Fitting a nanobody to a PadR family regulator

The surface this nanobody covers runs from a helical patch, across a pair of strands, to the loop that joins them. It mixes aromatic and charged side chains with exposed backbone, and belongs to a PadR family transcriptional regulator from Actinomycetes. All structures and outcomes here are computed, so they are plausible predictions that no experiment has checked.

The target sequence is MKRALLPYLVLRQLQEEPAHGYLILARLEQLGVHGVKSGTLYPLLRSMEENGEVTSHWQTADSGPARKVFQLSDQGIAAIELLTEWFSDLDFTEQDEERA

The starting nanobody is ELQLVESGGGLVQAGGSLTVSCAASGRTFSRNPMAWSRQAPGKERELVAGIEGDGPLQYADTVKGRFTISRDNAKNTLYLQMNSLKPEDTAMYYCAALGPSDDNDDDYPYYWGQGTQVTVSG

This is the structural model for those sequences.
């Protein structure tokens, strides 16, 4: 059930702030979405980027390699706003939590 | 194991050109996101350029119009063509990649090399 919402939850994370993939994974765990792997997340992010919902850029770190940081595009902001309205109309998140 | 080895650095006069290379061993990079960064003495690392598989190129404002990132999938090598070099471009240049997963890999590790020195005099 919660994995069916994975695209929405990822967009919600990026709505809060730009993030690299490991931060997104950590926050999904905090939301109770367990067992999401980087090999699942990165193809999803790439798909979102191909659809124009997400953009990314390389960012340097103090040490170690540069990392990919993902952020919402204007199109992604519109997409999350539409999905949020849709979920509010259906009361989907409350139903999902009650049935879990 | 995947390793990245940078090469092609050296001493060049201001206004000159140089190409640095990043060769990968053990795997093809045709779909890997990759990037060049640099670090001058006493300064923080700075992103220089990034490339996606078939996605957009990224350049730092300080190098736009002068540097070109590219890759040759047949040689498994990433390139950075540097033109109109300035003394401010003097730095150790590092290559990075986000590792591909094969069909069974649950992890996308980051890889990086040890760097190649570019020194611009004049």
């Amino acid at each position: 059930m919660k994995r069916a919402l994975l695209p929405y939850l990822v967009l919600r994370q990026l709505q809060e702030e730009p993030a690299h993939g490991y931060l997104i994974l950590a926050r999904l765990e905090q939301l109770g979405v367990h067992g999401v792997k980087s090999g699942t997340l990165y193809p999803l992010l790439r798909s979102m980027e191909e659809n124009g919902e997400v953009t990314s850029h390389w960012q340097t770190a103090d040490s170690g390699p540069a990392r990919k940081v993902f952020q919402l595009s204007d199109q992604g902001i519109a997409a999350i706003e539409l999905l949020t309205e849709w979920f509010s109309d259906l009361d989907f998140t409350e139903q999902d939590e009650e049935r879990a | 194991e995947l390793q990245l080895v940078e090469s092609g650095g050296g001493l060049v006069q201001a206004g000159g050109s140089l190409t640095v290379s990043c060769a990968a061993s053990g795997r093809t990079f045709s779909r890997n996101p990759m990037a060049w960064s640099r670090q001058a003495p006493g300064k923080e690392r700075e992103l220089v350029a990034g490339i996606e598989g078939d996605g957009p190129l990224q350049y730092a404002d300080t190098v736009k119009g002068r540097f070109t990132i590219s890759r040759d999938n047949a040689k498994n090598t990433l390139y950075l063509q540097m033109n109109s070099l300035k003394p401010e471009d003097t730095a150790m240049y590092y290559c990075a990649a986000l590792g591909p997963s094969d069909d069974n890999d649950d992890d996308y590790p980051y890889y990086w090399g040890q760097g190649t020195q570019v020194t611009v005099s004049g």

Numbering runs sequentially along each chain and follows no antibody scheme. At the start, the binder's Pro33, Ala35, Leu47, Gln58 and Tyr110 gather around target Trp58. Binder Tyr108 lies against the helical patch, and binder Glu52 forms a salt bridge with target Lys68. Each round makes replacements in the template, the best binder so far, and is judged against it.

Round 1 puts arginine in place of Gly55 in CDR2 and aspartate in place of Asn104 in CDR3. Computed binding goes up. Neither position holds a steady contact with the target before or after, so the contacts do not explain the gain or show which replacement matters. Both enter the template.

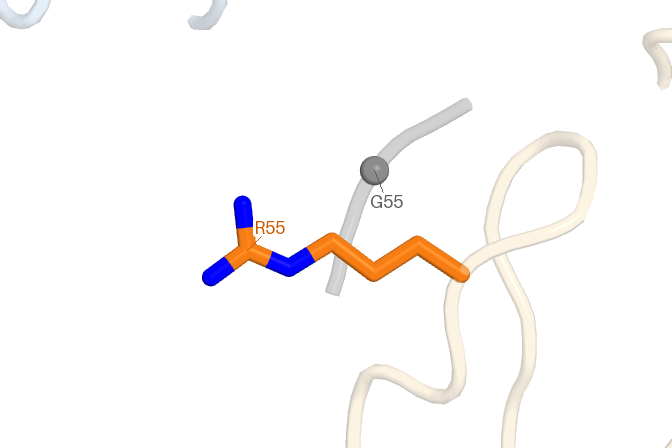
Arginine (orange) in place of Gly55 (gray), with no target residue, blue in other close-ups, near enough to draw. Dashes in these pictures mark polar contacts in a single prediction; a bond that most other predictions lack is treated as absent in the text.

Round 2 tries glycine in place of Ala35 in CDR1 and phenylalanine in place of Tyr108 in CDR3. The predicted loss is large, and the binder has no reliable placement. Ala35 rests against target Trp58, while Tyr108 covers target Ser38, Gly39, Tyr42 and Pro43. Glycine removes a methyl group and loosens the backbone, and phenylalanine removes a hydroxyl. Either could be responsible, and neither is kept.

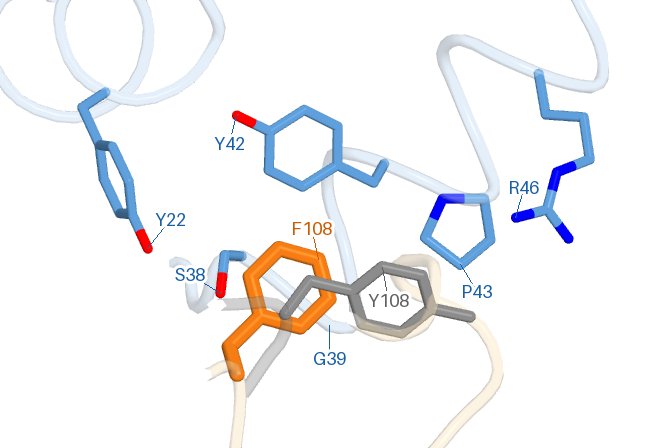
Phenylalanine in place of Tyr108, with target Ser38, Gly39, Tyr42 and Pro43.

In round 3, arginine in place of Gln58 in CDR2 is expected to reduce affinity sharply. The glutamine lies along target His57 and Trp58 and hydrogen-bonds to the tryptophan's backbone. With arginine, no convincing complex forms, perhaps because a longer, charged side chain cannot reproduce that close fit to the strand. Gln58 stays.

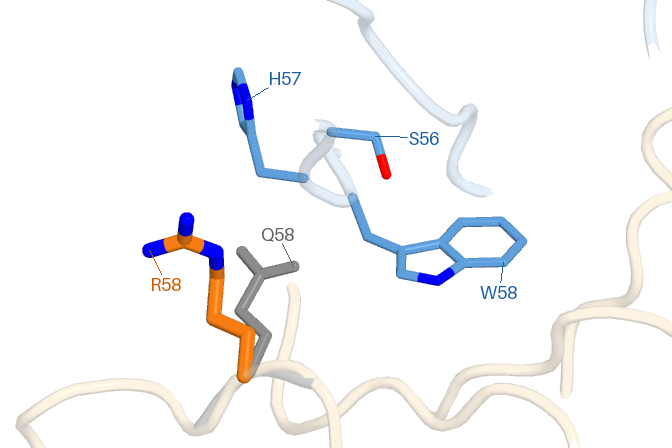
Arginine in place of Gln58, beside target Ser56, His57 and Trp58.

Round 4 brings methionine in place of Pro33 in CDR1 and isoleucine in place of Leu57 in CDR2. This variant is expected to be a stronger binder. Proline touches target Trp58 and Lys68, whereas methionine meets target Arg46 and Lys68, whose long hydrocarbon stems may suit a flexible, nonpolar neighbor. Position 57 only grazes the target in either form. Elsewhere, binder Asp107 gains a hydrogen bond to target Tyr22, and binder Tyr110 loses its bond to target Tyr42. The credit cannot be divided, and both replacements join the template.

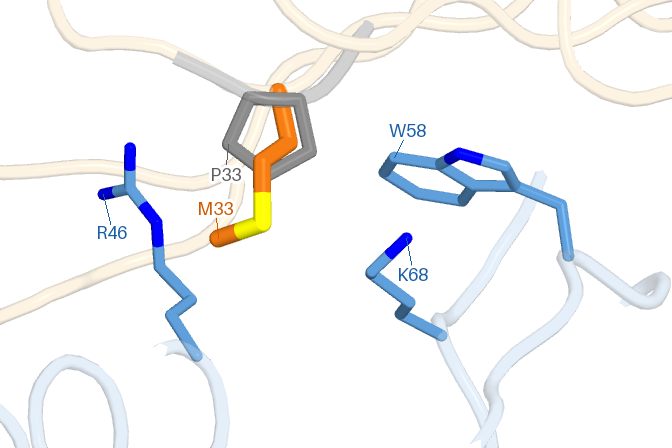
Methionine in place of Pro33, with target Arg46, Trp58 and Lys68.

Round 5 sets proline in place of Met33 and leucine in place of Tyr110 in CDR3. Computed binding goes down steeply, with no dependable bound arrangement. Tyr110 contacts target Tyr22, Trp58 and Arg67 and hydrogen-bonds to the backbone of target Lys68. Leucine lacks both its ring and its hydroxyl, though losing the methionine may also contribute. The template is unchanged.

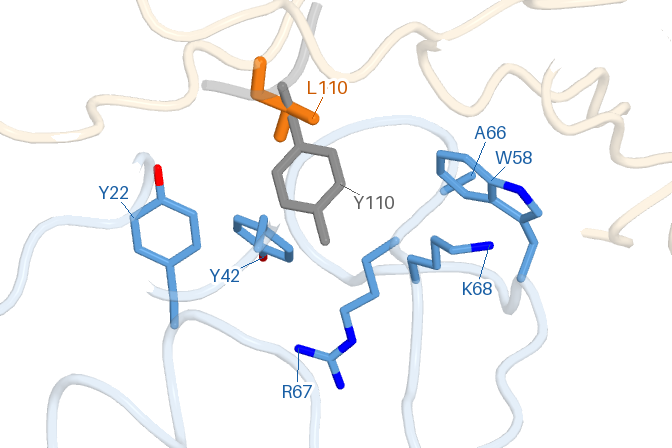
Leucine in place of Tyr110, among target Tyr22, Trp58, Arg67 and Lys68.

Round 6, with serine in place of Asp107 in CDR3, gives a large predicted loss. The aspartate hydrogen-bonds to target Tyr22 and Ser38, while serine makes no lasting contact. The binder also shifts, and its Glu52 loses the salt bridge to target Lys68. The carboxylate seems to help hold the wider interface in register, and it is retained.

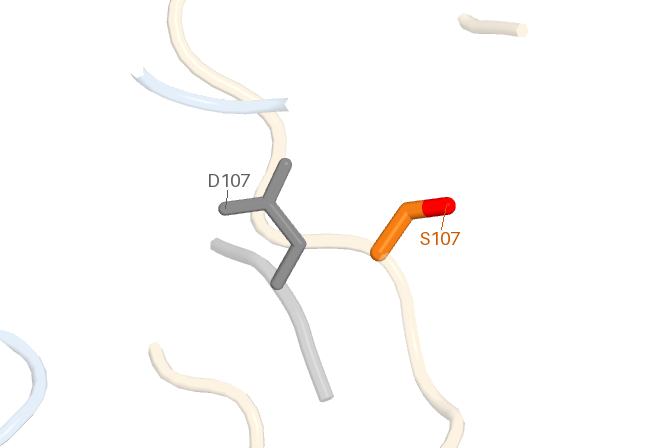
Serine in place of Asp107, with no target residue near enough to draw.

In round 7, isoleucine in place of Ala96, at the base of CDR3, is expected to enhance affinity. Alanine only brushes target Pro65 and Ala66, but isoleucine sits against target Trp58 and Pro65, probably filling spare room between their rings. Binder Leu47 gains contact with target Thr60, while binder Ser37 and Tyr94 let go of target Pro65. A favorable replacement can thus cost contacts elsewhere. Ile96 is carried forward.

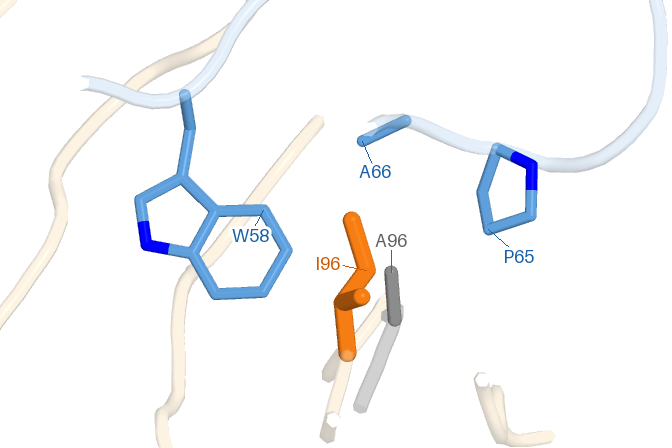
Isoleucine in place of Ala96, with target Trp58, Pro65 and Ala66.

Round 8 puts glycine in place of Arg55 and alanine in place of Ile96. The result is expected to be a much weaker binder. In the current template, Arg55 forms a salt bridge with target Glu49, which glycine cannot make. Alanine gives up target Trp58, and although binder Ser37 regains target Pro65, binder Met33 and Leu47 lose target Tyr42 and Thr60, respectively. Round 7 supports a role for the isoleucine, and the salt bridge may add to it. Both residues stay.

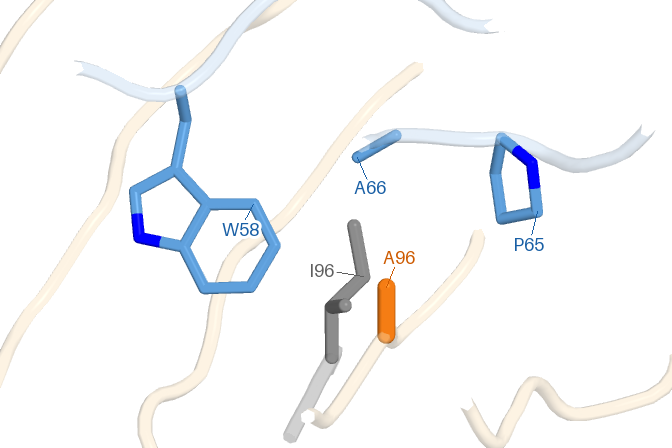
Alanine in place of Ile96, with target Trp58, Pro65 and Ala66.

Round 9 combines leucine in place of Asp107 with tryptophan in place of Tyr110. Computed binding goes far down, and the binder finds no clear position. Leucine cannot hydrogen-bond to target Tyr22 and Ser38 through its side chain, and tryptophan may be too bulky for the space beside target Trp58. The pair is dropped without revealing whether tryptophan alone would fit.

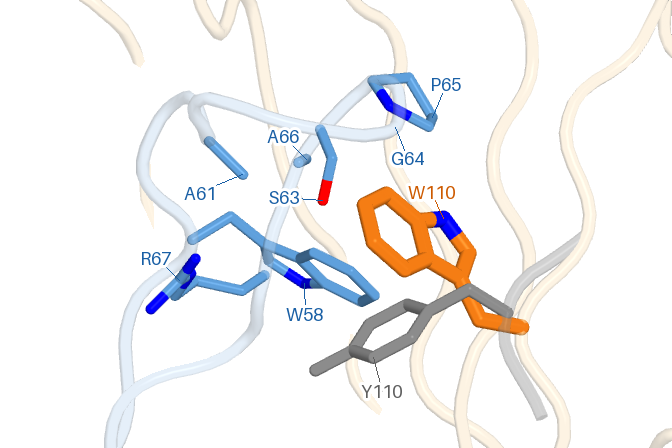
Tryptophan in place of Tyr110, near target Trp58, Pro65 and Arg67.

Round 10 tests methionine in place of Tyr110. A large predicted loss follows, with no trustworthy complex. This single replacement shows that the tyrosine matters in its own right. Nonpolar bulk is apparently no substitute for a flat ring against target Trp58 and Arg67 combined with a hydrogen bond to the target backbone. Tyr110 remains.

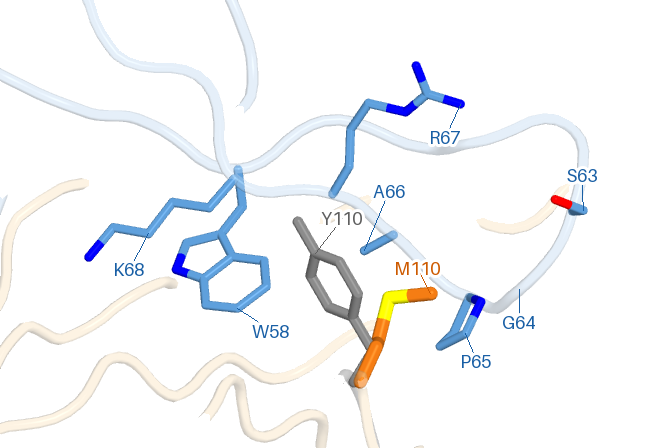
Methionine in place of Tyr110, near target Trp58, Arg67 and Lys68.

In round 11, leucine in place of Asp107 is expected to reduce affinity greatly. It leaves the binding mode unresolved even with Tyr110 intact. Leucine is close to aspartate in size and shape, so the likely problem is the missing polar link to target Tyr22 and Ser38. Together with the serine result, this suggests that reach and polarity are both needed. The template keeps Asp107.

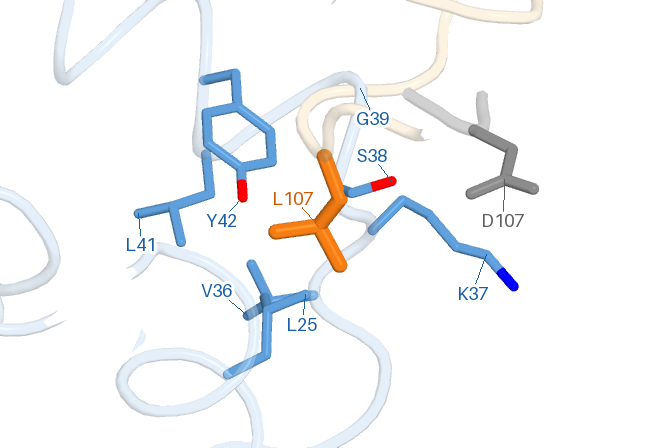
Leucine in place of Asp107, near target Lys37, Ser38, Gly39 and Tyr42.

Round 12 introduces tyrosine in place of Arg31 in CDR1 and phenylalanine in place of Leu98 in CDR3. Computed binding drops sharply, and no credible placement emerges. Arg31 bonds to target Arg46 through its backbone, which tyrosine could in principle preserve. Leu98 fits against target Tyr42 and Lys68, where a rigid ring might cause crowding. The two effects cannot be separated, and both replacements are discarded.

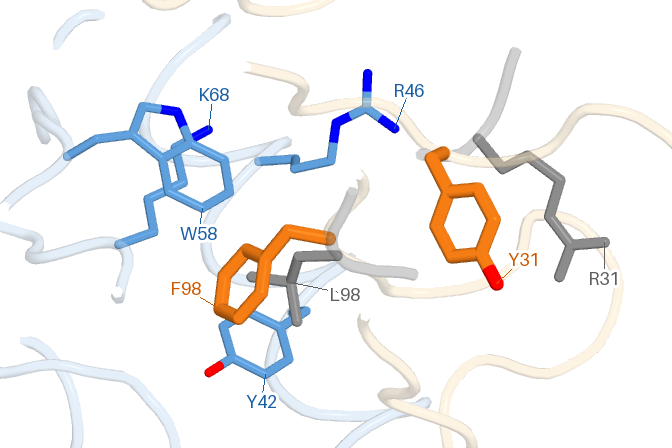
Phenylalanine in place of Leu98 and tyrosine in place of Arg31, with target Tyr42, Arg46, Trp58 and Lys68.

Round 13 has phenylalanine in place of Met34 in CDR1 and isoleucine in place of Arg55. The predicted loss is severe, leaving the complex uncertain. Isoleucine forfeits the salt bridge to target Glu49. Met34 hardly reaches target Trp58, but this position usually points into a nanobody's core, so a ring there might disturb the loop from beneath. Neither is adopted.

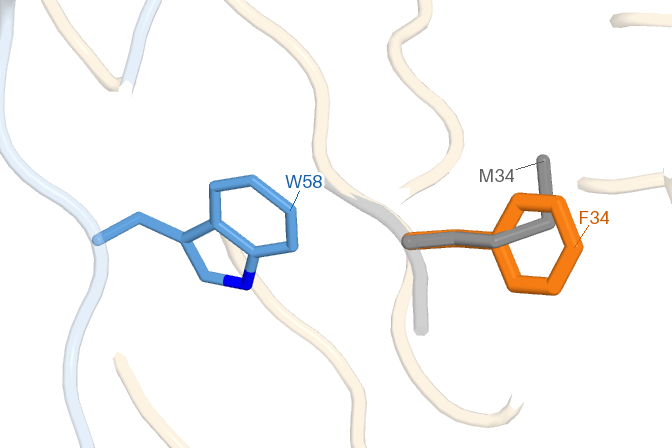
Phenylalanine in place of Met34, beside target Trp58.

Round 14 puts histidine in place of Ile96. Computed binding stays about level. Histidine keeps contact with target Pro65 and trades target Trp58 for target Ala66, hydrogen-bonding to its backbone. Binder Tyr110 also picks up those two loop residues, while binder Arg45 moves from target Pro65 to Thr60. The new interactions seem to offset the lost ones. With no clear gain, the template keeps isoleucine.

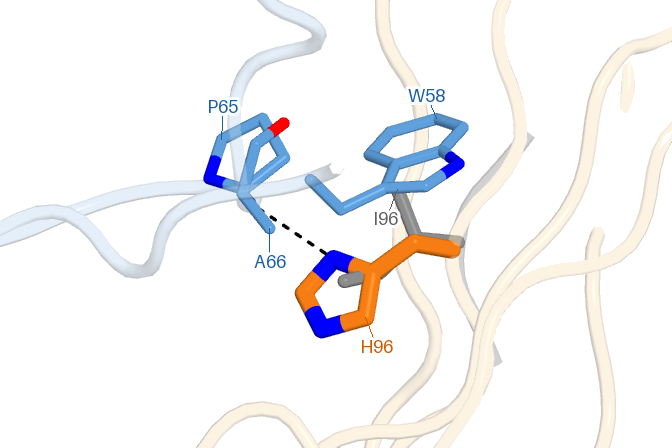
Histidine in place of Ile96, with target Trp58, Pro65 and Ala66.

Round 15 uses glutamine in place of both Gly50 in CDR2 and Leu98. This is expected to be a far weaker binder, and it has no settled position on the target. Gly50 lies at the edge of target Trp58, where there may be little room for a side chain. At position 98, a polar amide displaces a nonpolar contact with target Tyr42 and Lys68. Either could do the damage, and the template stands.

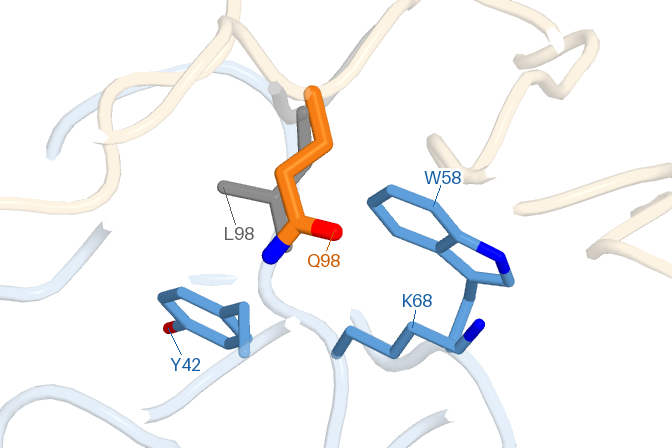
Glutamine in place of Leu98, with target Tyr42, Trp58 and Lys68.

In round 16, lysine in place of Glu52 in CDR2 and glutamate in place of Tyr110 bring a large predicted loss. No well-defined complex remains. Glu52 forms salt bridges with target Arg46 and Lys68, so lysine would probably be repelled, despite relieving the like-charge pairing with target Glu49. Yet removing Tyr110 could account for the result alone, as round 10 suggests. Both are set aside.

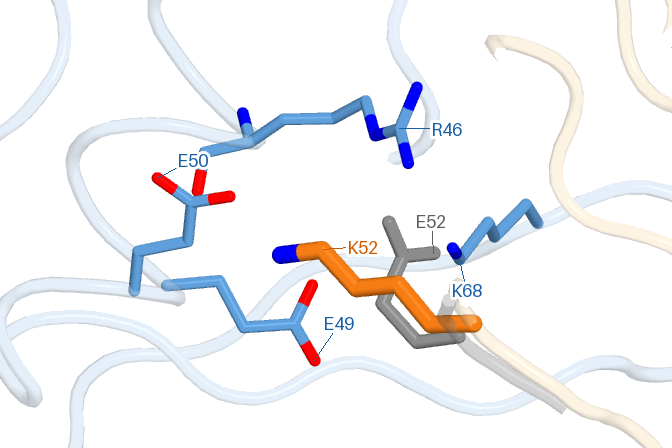
Lysine in place of Glu52, among target Arg46, Glu49, Glu50 and Lys68.

Round 17 tries lysine in place of Met33. Computed binding goes down heavily. In this template, methionine lies against target Tyr42 and Lys68. The variant docks differently, with its lysine against target Trp86, Phe87 and Leu90, outside the original site. A positive charge is plausibly unwelcome beside target Lys68, even on a similarly flexible chain. Met33 is retained.

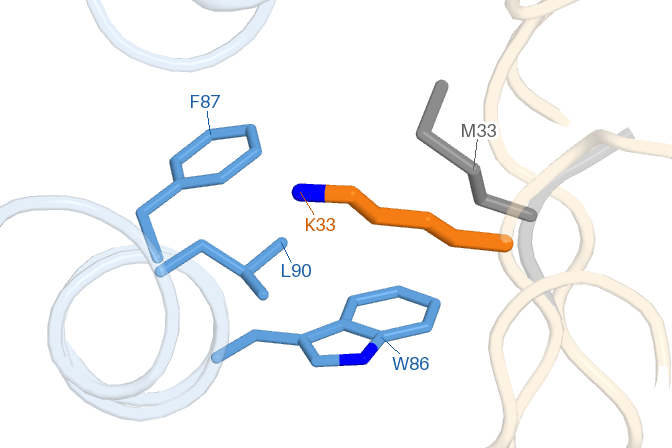
Lysine in place of Met33, with target Trp86, Phe87 and Leu90.

Round 18 pairs phenylalanine in place of Pro109 with glutamate in place of Tyr110, both in CDR3. Together they are expected to reduce affinity greatly, and the binder's placement becomes unreliable. Pro109 only skims target Tyr22 but may shape the loop, while glutamate puts a charge where a ring meets target Trp58. The proline's share is unknown, and neither replacement is kept.

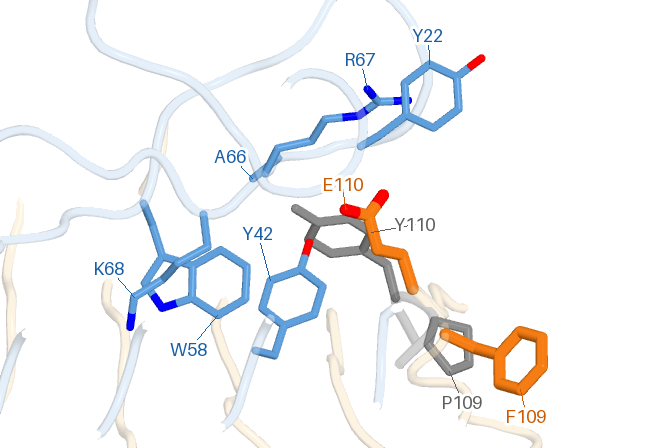
Glutamate in place of Tyr110 and phenylalanine in place of Pro109, with target Tyr22, Trp58, Arg67 and Lys68.

Round 19 puts proline in place of Ile57 in CDR2. The predicted loss is large, with no convincing way to dock. Isoleucine makes only glancing contact with target Ser56 and Lys68, so lost contacts explain little. Proline restricts the backbone and removes its amide hydrogen, which may distort the segment carrying binder Arg55 and Gln58. Ile57 stays.

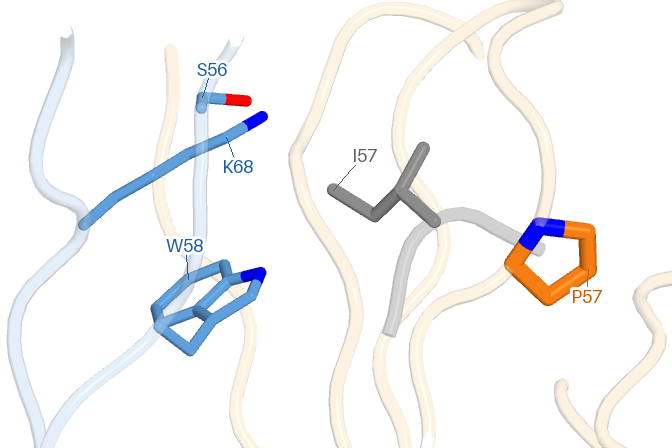
Proline in place of Ile57, near target Ser56, Trp58 and Lys68.

The best design overall is the template from round 7, carrying Met33, Arg55, Ile57, Ile96 and Asp104. It is expected to be a much stronger binder than the starting nanobody, and its interface is predicted with confidence.

Its sequence is ELQLVESGGGLVQAGGSLTVSCAASGRTFSRNMMAWSRQAPGKERELVAGIEGDRPIQYADTVKGRFTISRDNAKNTLYLQMNSLKPEDTAMYYCIALGPSDDDDDDYPYYWGQGTQVTVSG

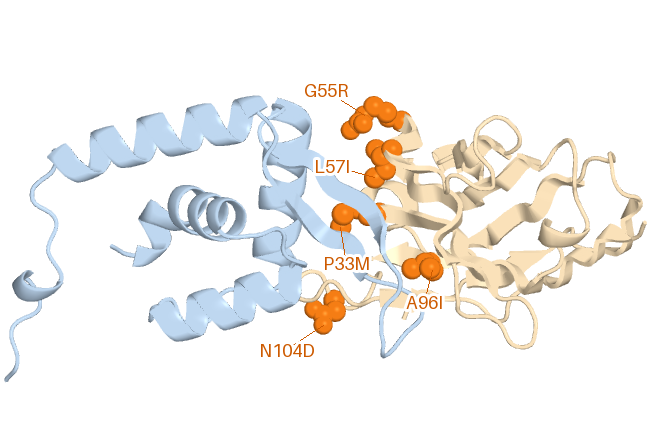
The final complex, with the target pale blue, the binder pale orange and the side chains that differ from the start as orange spheres.

The predictions favor a binder that surrounds target Trp58 with close-fitting side chains: nonpolar Ala35, Leu47 and Ile96, together with Gln58 and Tyr110, which also hydrogen-bond to the target backbone. At binder position 96, isoleucine does better than alanine, and histidine serves about as well as isoleucine. Toward the helical patch, they favor Asp107 as a partner for target Tyr22 and Ser38, and uncharged Met33 against target Tyr42 and Lys68. Binder Leu98 and Tyr108 complete the cover of target Tyr42, while binder Glu52 and Arg55 meet opposite charges on the target, though these four are only ever replaced alongside another residue.

The clearest things to avoid, by the same predictions, are lysine at binder position 33, arginine at 58, proline at 57, and giving up either the carboxylate at 107 or the tyrosine at 110.